The target was a PTS sugar transporter subunit IIB from Clostridia, and the binder was a nanobody; residues are numbered sequentially along each chain shown.

Target sequence: MKIITVCGMGLGTSLMMKMNIESVLKKLGKSAQIDNVDLGSIKGVDADLIIASKEMETRLNSLKCPKIFINNLIDQSELEQKLRDFFKN
Starting nanobody sequence: EVQLVESGGGLVQAGGSLGLSCSASGLTFEDYRFGWYRQAPGKQREFVARIWIVGQTDYADTVKGRFTISRDNAKNTVYLQMNSLKPEDTAVYYCSSYKYGVGTYWGQGTLVTVSS

Modelled complex:
Amino acid sequence: MKIITVCGMGLGTSLMMKMNIESVLKKLGKSAQIDNVDLGSIKGVDADLIIASKEMETRLNSLKCPKIFINNLIDQSELEQKLRDFFKN
Amino acid sequence: EVQLVESGGGLVQAGGSLGLSCSASGLTFEDYRFGWYRQAPGKQREFVARIWIVGQTDYADTVKGRFTISRDNAKNTVYLQMNSLKPEDTAVYYCSSYKYGVGTYWGQGTLVTVSS
């Protein structure tokens, strides 16, 4: 399955978000392909899930792909809970 | 109203094959991942197969190499091809749909009986 992270202007945290997602997936016993995509390219991408910071919500709401928004990118507890819910069934 | 309707269940001899279908209505089919689960008498429902939005598949170890899940977005239909059937595959098979933020929908189930 494929996860997309979205890089915002002035945010050099795409690698950190990818590493956090990988860490949580390992804890959950799950695997995924994780790619970072900028806002200019996001409309043409097929994915099972988009993960982005909460600030991006208004820019991404029109996309049909399922989306998870994270309020605090440093807090793995939020990411873990939302990914656990996503992988339920 | 979301509806998932399974069909194709029946009686088959061990070693035989059977194809199941799941027709989905009341949802935007391409936005959902789908799965098959089964429940044998007196047992808890167990995972069989899953197909992701991008088309990748997952299988329970007990069915790998024998079962194939597929989807046809144009027909709003999910399929489960079951080959090399065993008596242990006897169960009610349920189609499921999942979308984050919406939740899970279940079909009514279709009975598969594999005789030895």

All structures and binding changes reported here are a computational model's predictions; none was measured.

After Lys99 to Arg, the binder was predicted to hold on to the target more tightly than the running best, here the starting design, and the substitution was carried forward. Residue 99 lies in CDR3. Lys99 had made no steady contact with the target, whereas Arg99 hydrogen-bonded through its side chain to the backbone of target Lys64 and packed against target Pro66. These new contacts probably outweighed the cost of placing a positive charge close to target Lys67.

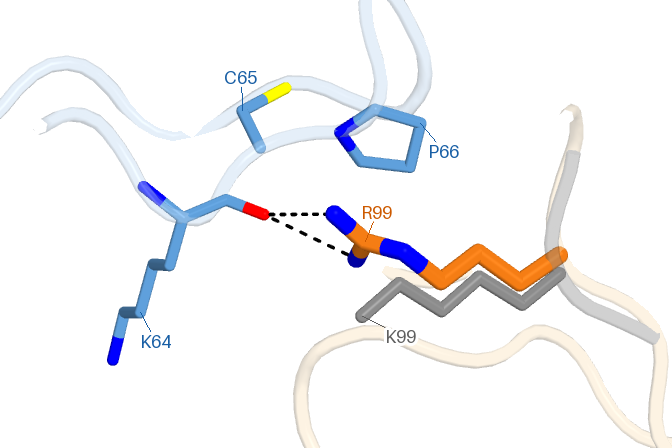
Close-up of Lys99 to Arg, with the old side chain in gray, the new one in orange and target residues Lys64, Cys65 and Pro66 in blue. Each close-up shows one of several predicted models, with close polar atoms joined by dashes; some don't hold up in repeat predictions, and the text doesn't count them.

Asp31 to Trp, modelled against the target, was a large regression from the running best and was not kept. In CDR1, Asp31 had packed against target Lys64. The model could not place the Trp31 mutant with confidence. Trp is bulky and uncharged, so the loss of a small acidic side chain beside a lysine may have contributed.

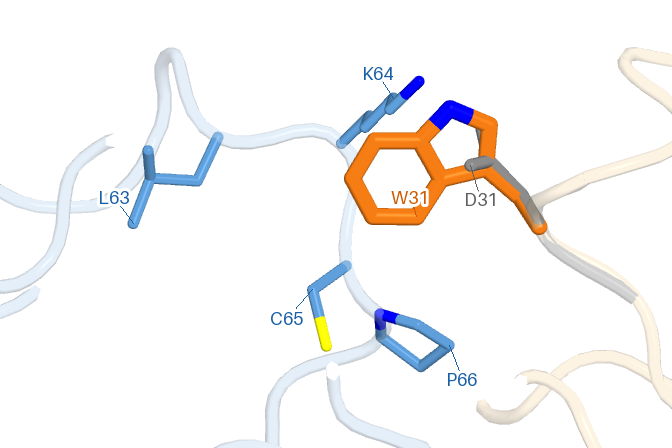
Close-up of Asp31 to Trp, laid onto the earlier design's pose, with target residues Leu63, Lys64, Cys65 and Pro66.

Given Arg33 to Phe, the model would expect binding that is greatly diminished, and the running best stood. Arg33, also in CDR1, had used its side chain to hydrogen-bond to the backbone of target Phe86 and Asn89. No reliable arrangement was predicted for the Phe33 mutant. The likely reason is that a phenylalanine side chain cannot form hydrogen bonds of this kind.

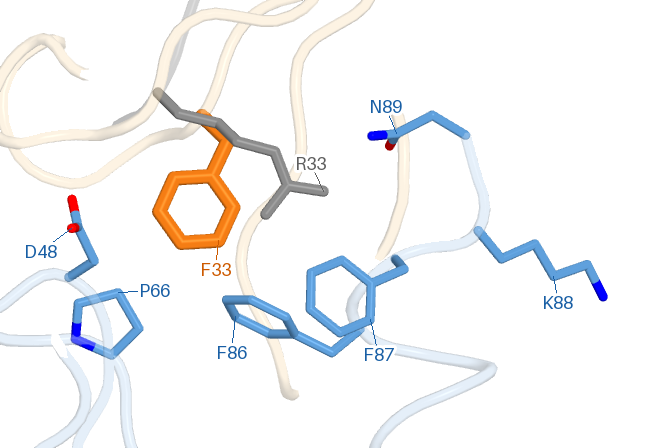
Close-up of Arg33 to Phe, with target residues Asp48, Pro66, Phe86, Phe87, Lys88 and Asn89.

After Glu30 to Asn and Arg50 to His together, the binder was predicted to hold on to the target far more loosely than the running best, which was retained. Glu30 in CDR1 had made only marginal contact with target Lys64, while the side chain of Arg50 in CDR2 had hydrogen-bonded to the backbone of target Asn89. Neither new residue was placed with confidence. Loss of the longer, fully charged arginine may have mattered, but the double mutant cannot separate the two effects.

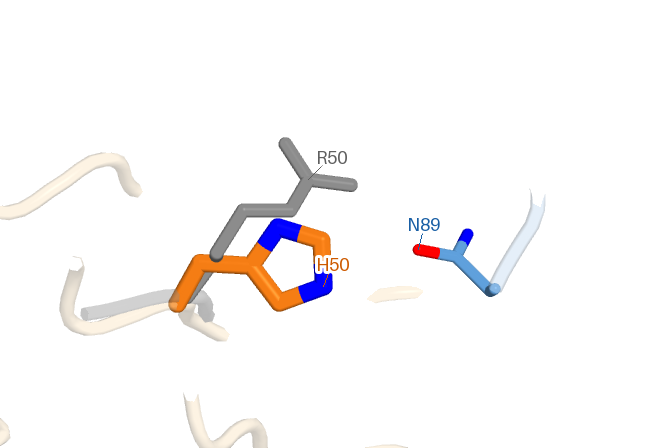
Close-up of Arg50 to His, with target residue Asn89.

Trp52 to Arg combined with Tyr100 to Gln, modelled against the target, was a large regression from the running best and was dropped. Trp52 in CDR2 had packed against target Met1, Asp48, Phe86 and Phe87; Tyr100 in CDR3 had packed against target Ile68, Lys82, Asp85 and Phe86. The model gave no dependable position for either replacement. Two aromatic side chains were lost from a largely hydrophobic patch, which plausibly weakened the packing, although their shares remain unresolved.

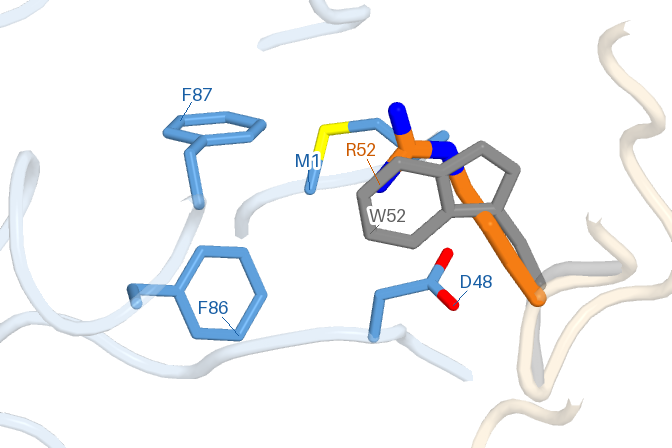
Close-up of Trp52 to Arg, laid onto the earlier design's pose, with target residues Met1, Asp48, Phe86 and Phe87.

Given Trp52 to Ser and Thr104 to Leu, the model would expect binding that is greatly diminished; the running best was unchanged. Trp52 had the same four packing partners as before, and Thr104 in CDR3 had hydrogen-bonded to target Asn89. Neither Ser52 nor Leu104 could be positioned reliably. Serine is too small to replace the tryptophan surface, and leucine's side chain cannot hydrogen-bond, so either change could have contributed.

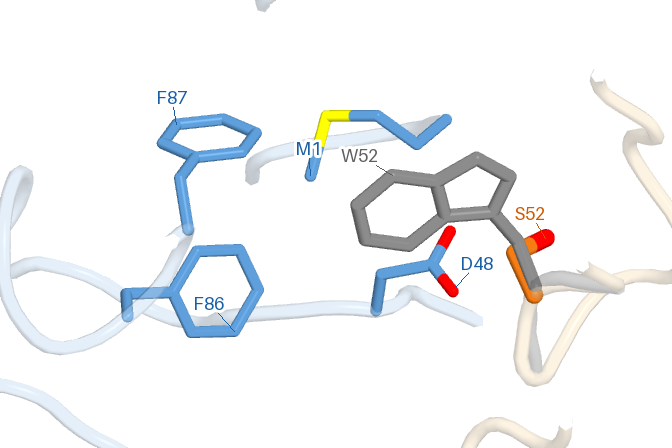
Close-up of Trp52 to Ser, laid onto the earlier design's pose, with target residues Met1, Asp48, Phe86 and Phe87.

After Tyr100 to Leu, the binder was predicted to hold on to the target far more loosely than the running best, and the substitution was rejected. Leu100 still packed against target Ile68 and Phe86 and gained target Pro66, but contacts with target Lys82 and Asp85 were lost. Elsewhere, binder Gln56 gained packing on target Met1, while Asp31 lost its contact with target Lys64, and Tyr98 and Arg99 lost hydrogen bonds to the backbone of target Asp85 and Lys64, respectively. Leucine supplies hydrophobic bulk but no aromatic ring or hydroxyl, which may be why it was a poor substitute.

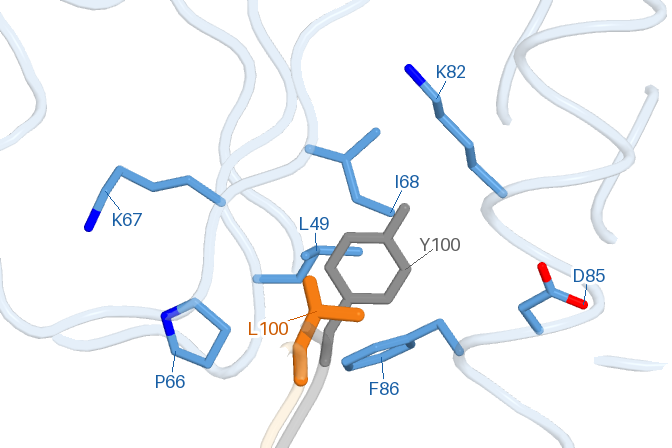
Close-up of Tyr100 to Leu, with target residues Leu49, Pro66, Lys67, Ile68, Lys82, Asp85 and Phe86.

Arg99 to Ser, modelled against the target, was a large regression from the running best, so Arg99 remained. Its hydrogen bond to the backbone of target Lys64 disappeared, and Ser99 kept only a marginal contact with target Pro66. Serine is probably too short to recover what the arginine had reached.

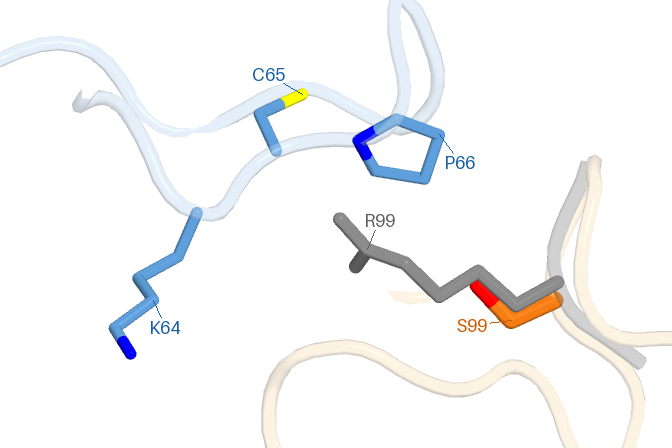
Close-up of Arg99 to Ser, with target residues Lys64, Cys65 and Pro66.

Given Tyr100 to Phe, the model would expect binding that is greatly diminished, and Tyr100 was retained. The tyrosine had packed against target Ile68, Lys82, Asp85 and Phe86; the Phe100 mutant had no confidently predicted placement. This substitution removes only the hydroxyl, which suggests that the hydroxyl mattered. The recorded contacts show packing alone, however, and do not explain how.

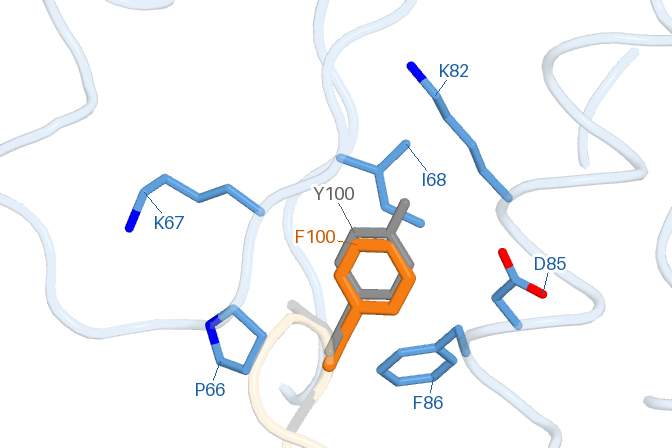
Close-up of Tyr100 to Phe, with target residues Pro66, Lys67, Ile68, Lys82, Asp85 and Phe86.

After Arg33 to Trp, the binder was predicted to hold on to the target far more loosely than the running best, which stayed in place. The side-chain hydrogen bonds from Arg33 to the backbone of target Phe86 and Asn89 were not reliably replaced, as Trp33 had no trustworthy pose. Tryptophan is large but uncharged and has much less hydrogen-bonding capacity than arginine, a probable handicap here.

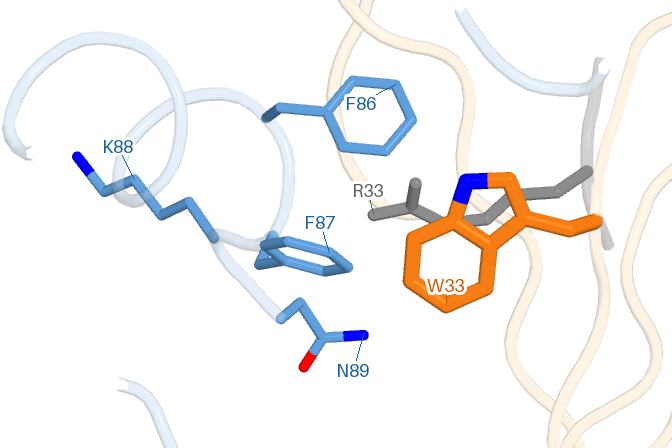
Close-up of Arg33 to Trp, with target residues Phe86, Phe87, Lys88 and Asn89.

Val54 to Met with Arg99 to Asp, modelled against the target, was a large regression from the running best and went no further. Val54 in CDR2 had packed against target Ala47 and Asp48, and Arg99 had held the backbone of target Lys64 and packed against Pro66. Neither replacement was located with confidence. Losing the arginine may have been costly, as it had been in the Ser99 mutant, but the effect of Met54 cannot be isolated.

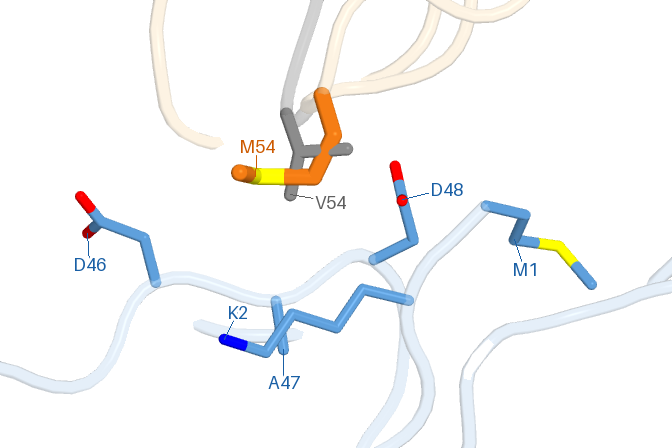
Close-up of Val54 to Met, with target residues Met1, Lys2, Asp46, Ala47 and Asp48.

Given Tyr100 to Glu, the model would expect binding that is greatly diminished, and the running best was kept. The packing of Tyr100 against target Ile68, Lys82, Asp85 and Phe86 had no dependable counterpart in the mutant. Glutamate has no aromatic ring and brings a negative charge, probably a poor match for a site containing Ile68 and Phe86.

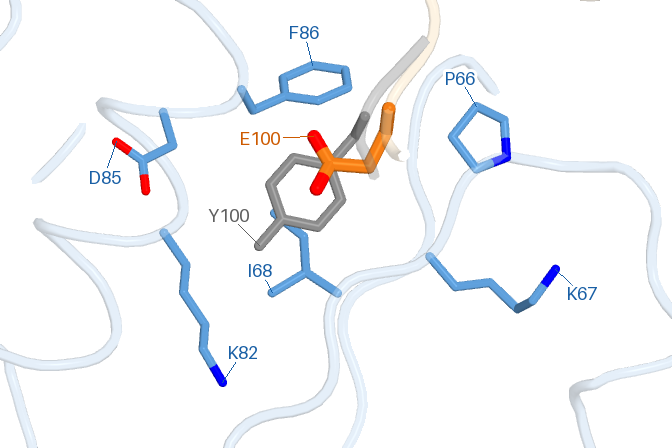
Close-up of Tyr100 to Glu, with target residues Pro66, Lys67, Ile68, Lys82, Asp85 and Phe86.

After Val54 to Leu and Arg99 to Val, the binder was predicted to hold on to the target far more loosely than the running best, and neither substitution was adopted. Val54 had packed against target Ala47 and Asp48, and Arg99 against Pro66 while bonding to the Lys64 backbone. No firm placement emerged for Leu54 or Val99. Valine cannot make arginine's side-chain hydrogen bond, a plausible cause, though the part played by Leu54 is unknown.

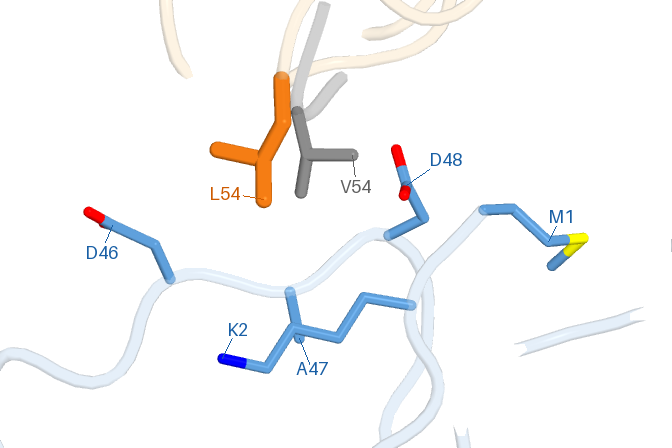
Close-up of Val54 to Leu, with target residues Met1, Lys2, Asp46, Ala47 and Asp48.

Arg33 to Asn, modelled against the target, was a large regression from the running best, and Arg33 was preserved. The arginine's hydrogen bonds to the backbone of target Phe86 and Asn89 were again without a reliable replacement. Asparagine is polar, but it is shorter and uncharged, so polarity alone was apparently insufficient.

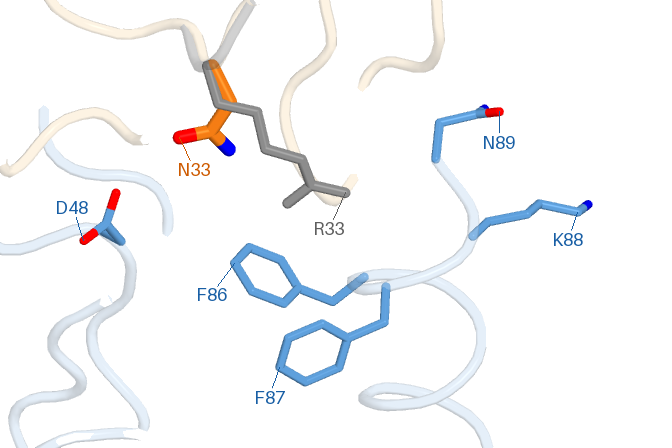
Close-up of Arg33 to Asn, laid onto the earlier design's pose, with target residues Asp48, Phe86, Phe87, Lys88 and Asn89.

Given Gly101 to Pro, the model would expect binding that is improved, and the mutant became the running best. Residue 101, in CDR3, made no steady target contact before or after the change, so contacts do not explain the gain. Proline restricts the backbone far more than glycine does, and a less flexible loop is one possible reason.

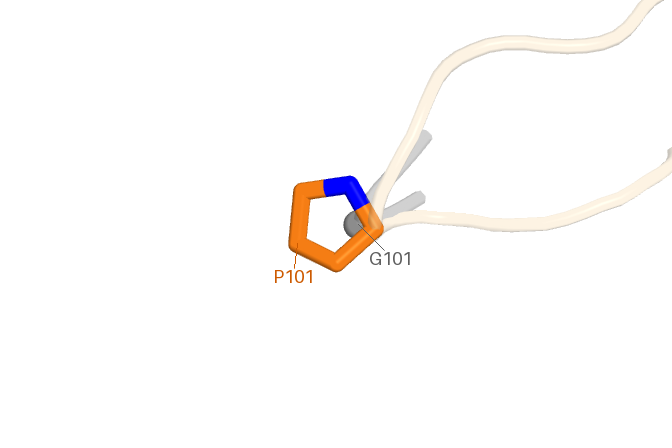
Close-up of Gly101 to Pro, with no target residue close enough to be drawn.

After Asp31 to Glu and Tyr98 to Arg, the binder was predicted to hold on to the target more tightly than the running best, and both substitutions were carried forward. Glu31 kept the packing on target Lys64. In CDR3, Tyr98 had hydrogen-bonded to the backbone of target Asp85 and Phe86 and packed against Phe86; Arg98 bonded instead to the backbone of Asp85 and Lys88 and formed a salt bridge with Asp85. Binder Arg33 gained a bond to the Lys88 backbone and Val54 gained packing on target Lys2, while Arg50 came near the like charge of target Lys30 and Arg99 lost its packing on Pro66. The new salt bridge is a reasonable explanation, but the two substitutions were not tested apart.

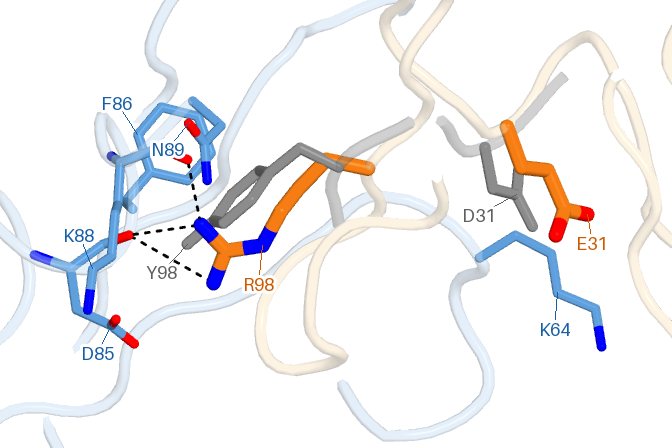
Close-up of Tyr98 to Arg and Asp31 to Glu, with target residues Lys64, Asp85, Phe86, Lys88 and Asn89.

Arg33 to Leu, modelled against the target, was a large regression from the running best and was discarded. Arg33 had by then been bonding to the backbone of target Phe86 and Lys88; Leu33 made no steady contact. Binder Trp106 also lost its packing on target Asn89, and Arg50 was no longer close to target Lys30. Leucine's inability to hydrogen-bond through its side chain probably accounts for much of the loss.

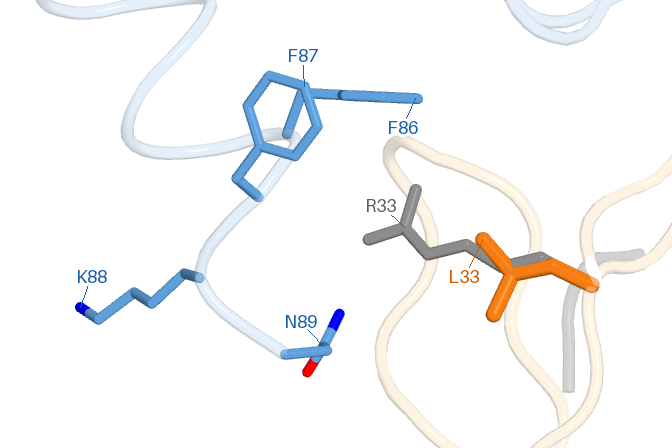
Close-up of Arg33 to Leu, with target residues Phe86, Phe87, Lys88 and Asn89.

The best design overall combined Asp31 to Glu, Tyr98 to Arg, Lys99 to Arg and Gly101 to Pro, and was predicted to bind far better than the starting design.

Final nanobody sequence: EVQLVESGGGLVQAGGSLGLSCSASGLTFEEYRFGWYRQAPGKQREFVARIWIVGQTDYADTVKGRFTISRDNAKNTVYLQMNSLKPEDTAVYYCSSRRYPVGTYWGQGTLVTVSS

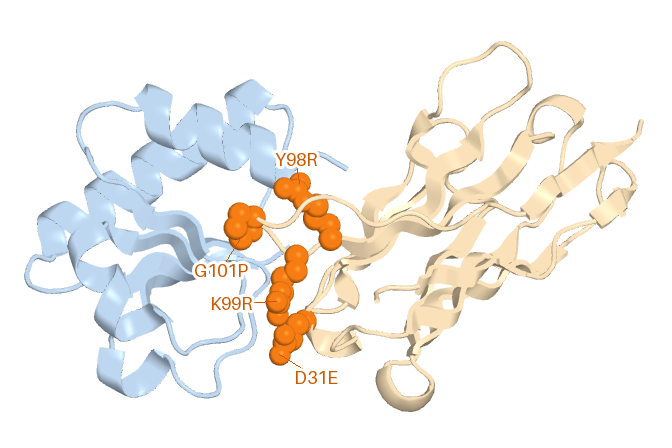
The whole final complex, with the target in pale blue, the binder in pale orange and the side chains that differ from the start as orange spheres.

For this target, the predictions favor an arginine at binder position 33, reaching the backbone near target Phe86 and Lys88; Phe, Trp, Asn and Leu all fared far worse there. They equally favor tyrosine at position 100, against target Lys67, Ile68, Asp85 and Phe86. Leu, Phe and Glu each failed to replace it, so neither hydrophobic bulk nor an aromatic ring alone sufficed.

A large aromatic residue at position 52 appears suited to target Met1, Phe86 and Phe87, and a compact hydrophobic one at position 54 to the neighboring loop. Evidence at both is weaker, because their replacements were tested only in pairs. The same doubt covers Arg50 and Thr104, which contact target Asn89. Ile53 and Gln56 also contact the target in the final model but were never varied.

Arginine at position 98 is favored for pairing with target Asp85, and an acidic residue at position 31 for lying beside target Lys64, where Trp fared far worse; the gain from Glu31 and Arg98 remains shared. Arg99 improved on lysine, and Ser99 was far worse, yet Arg99 makes no steady contact in the final model, so its role there is unclear. Pro101 is favored without a contact to explain it. Overall, the predictions advise against shortening or neutralizing Arg33 and against replacing Tyr100, even with its closest relative, phenylalanine.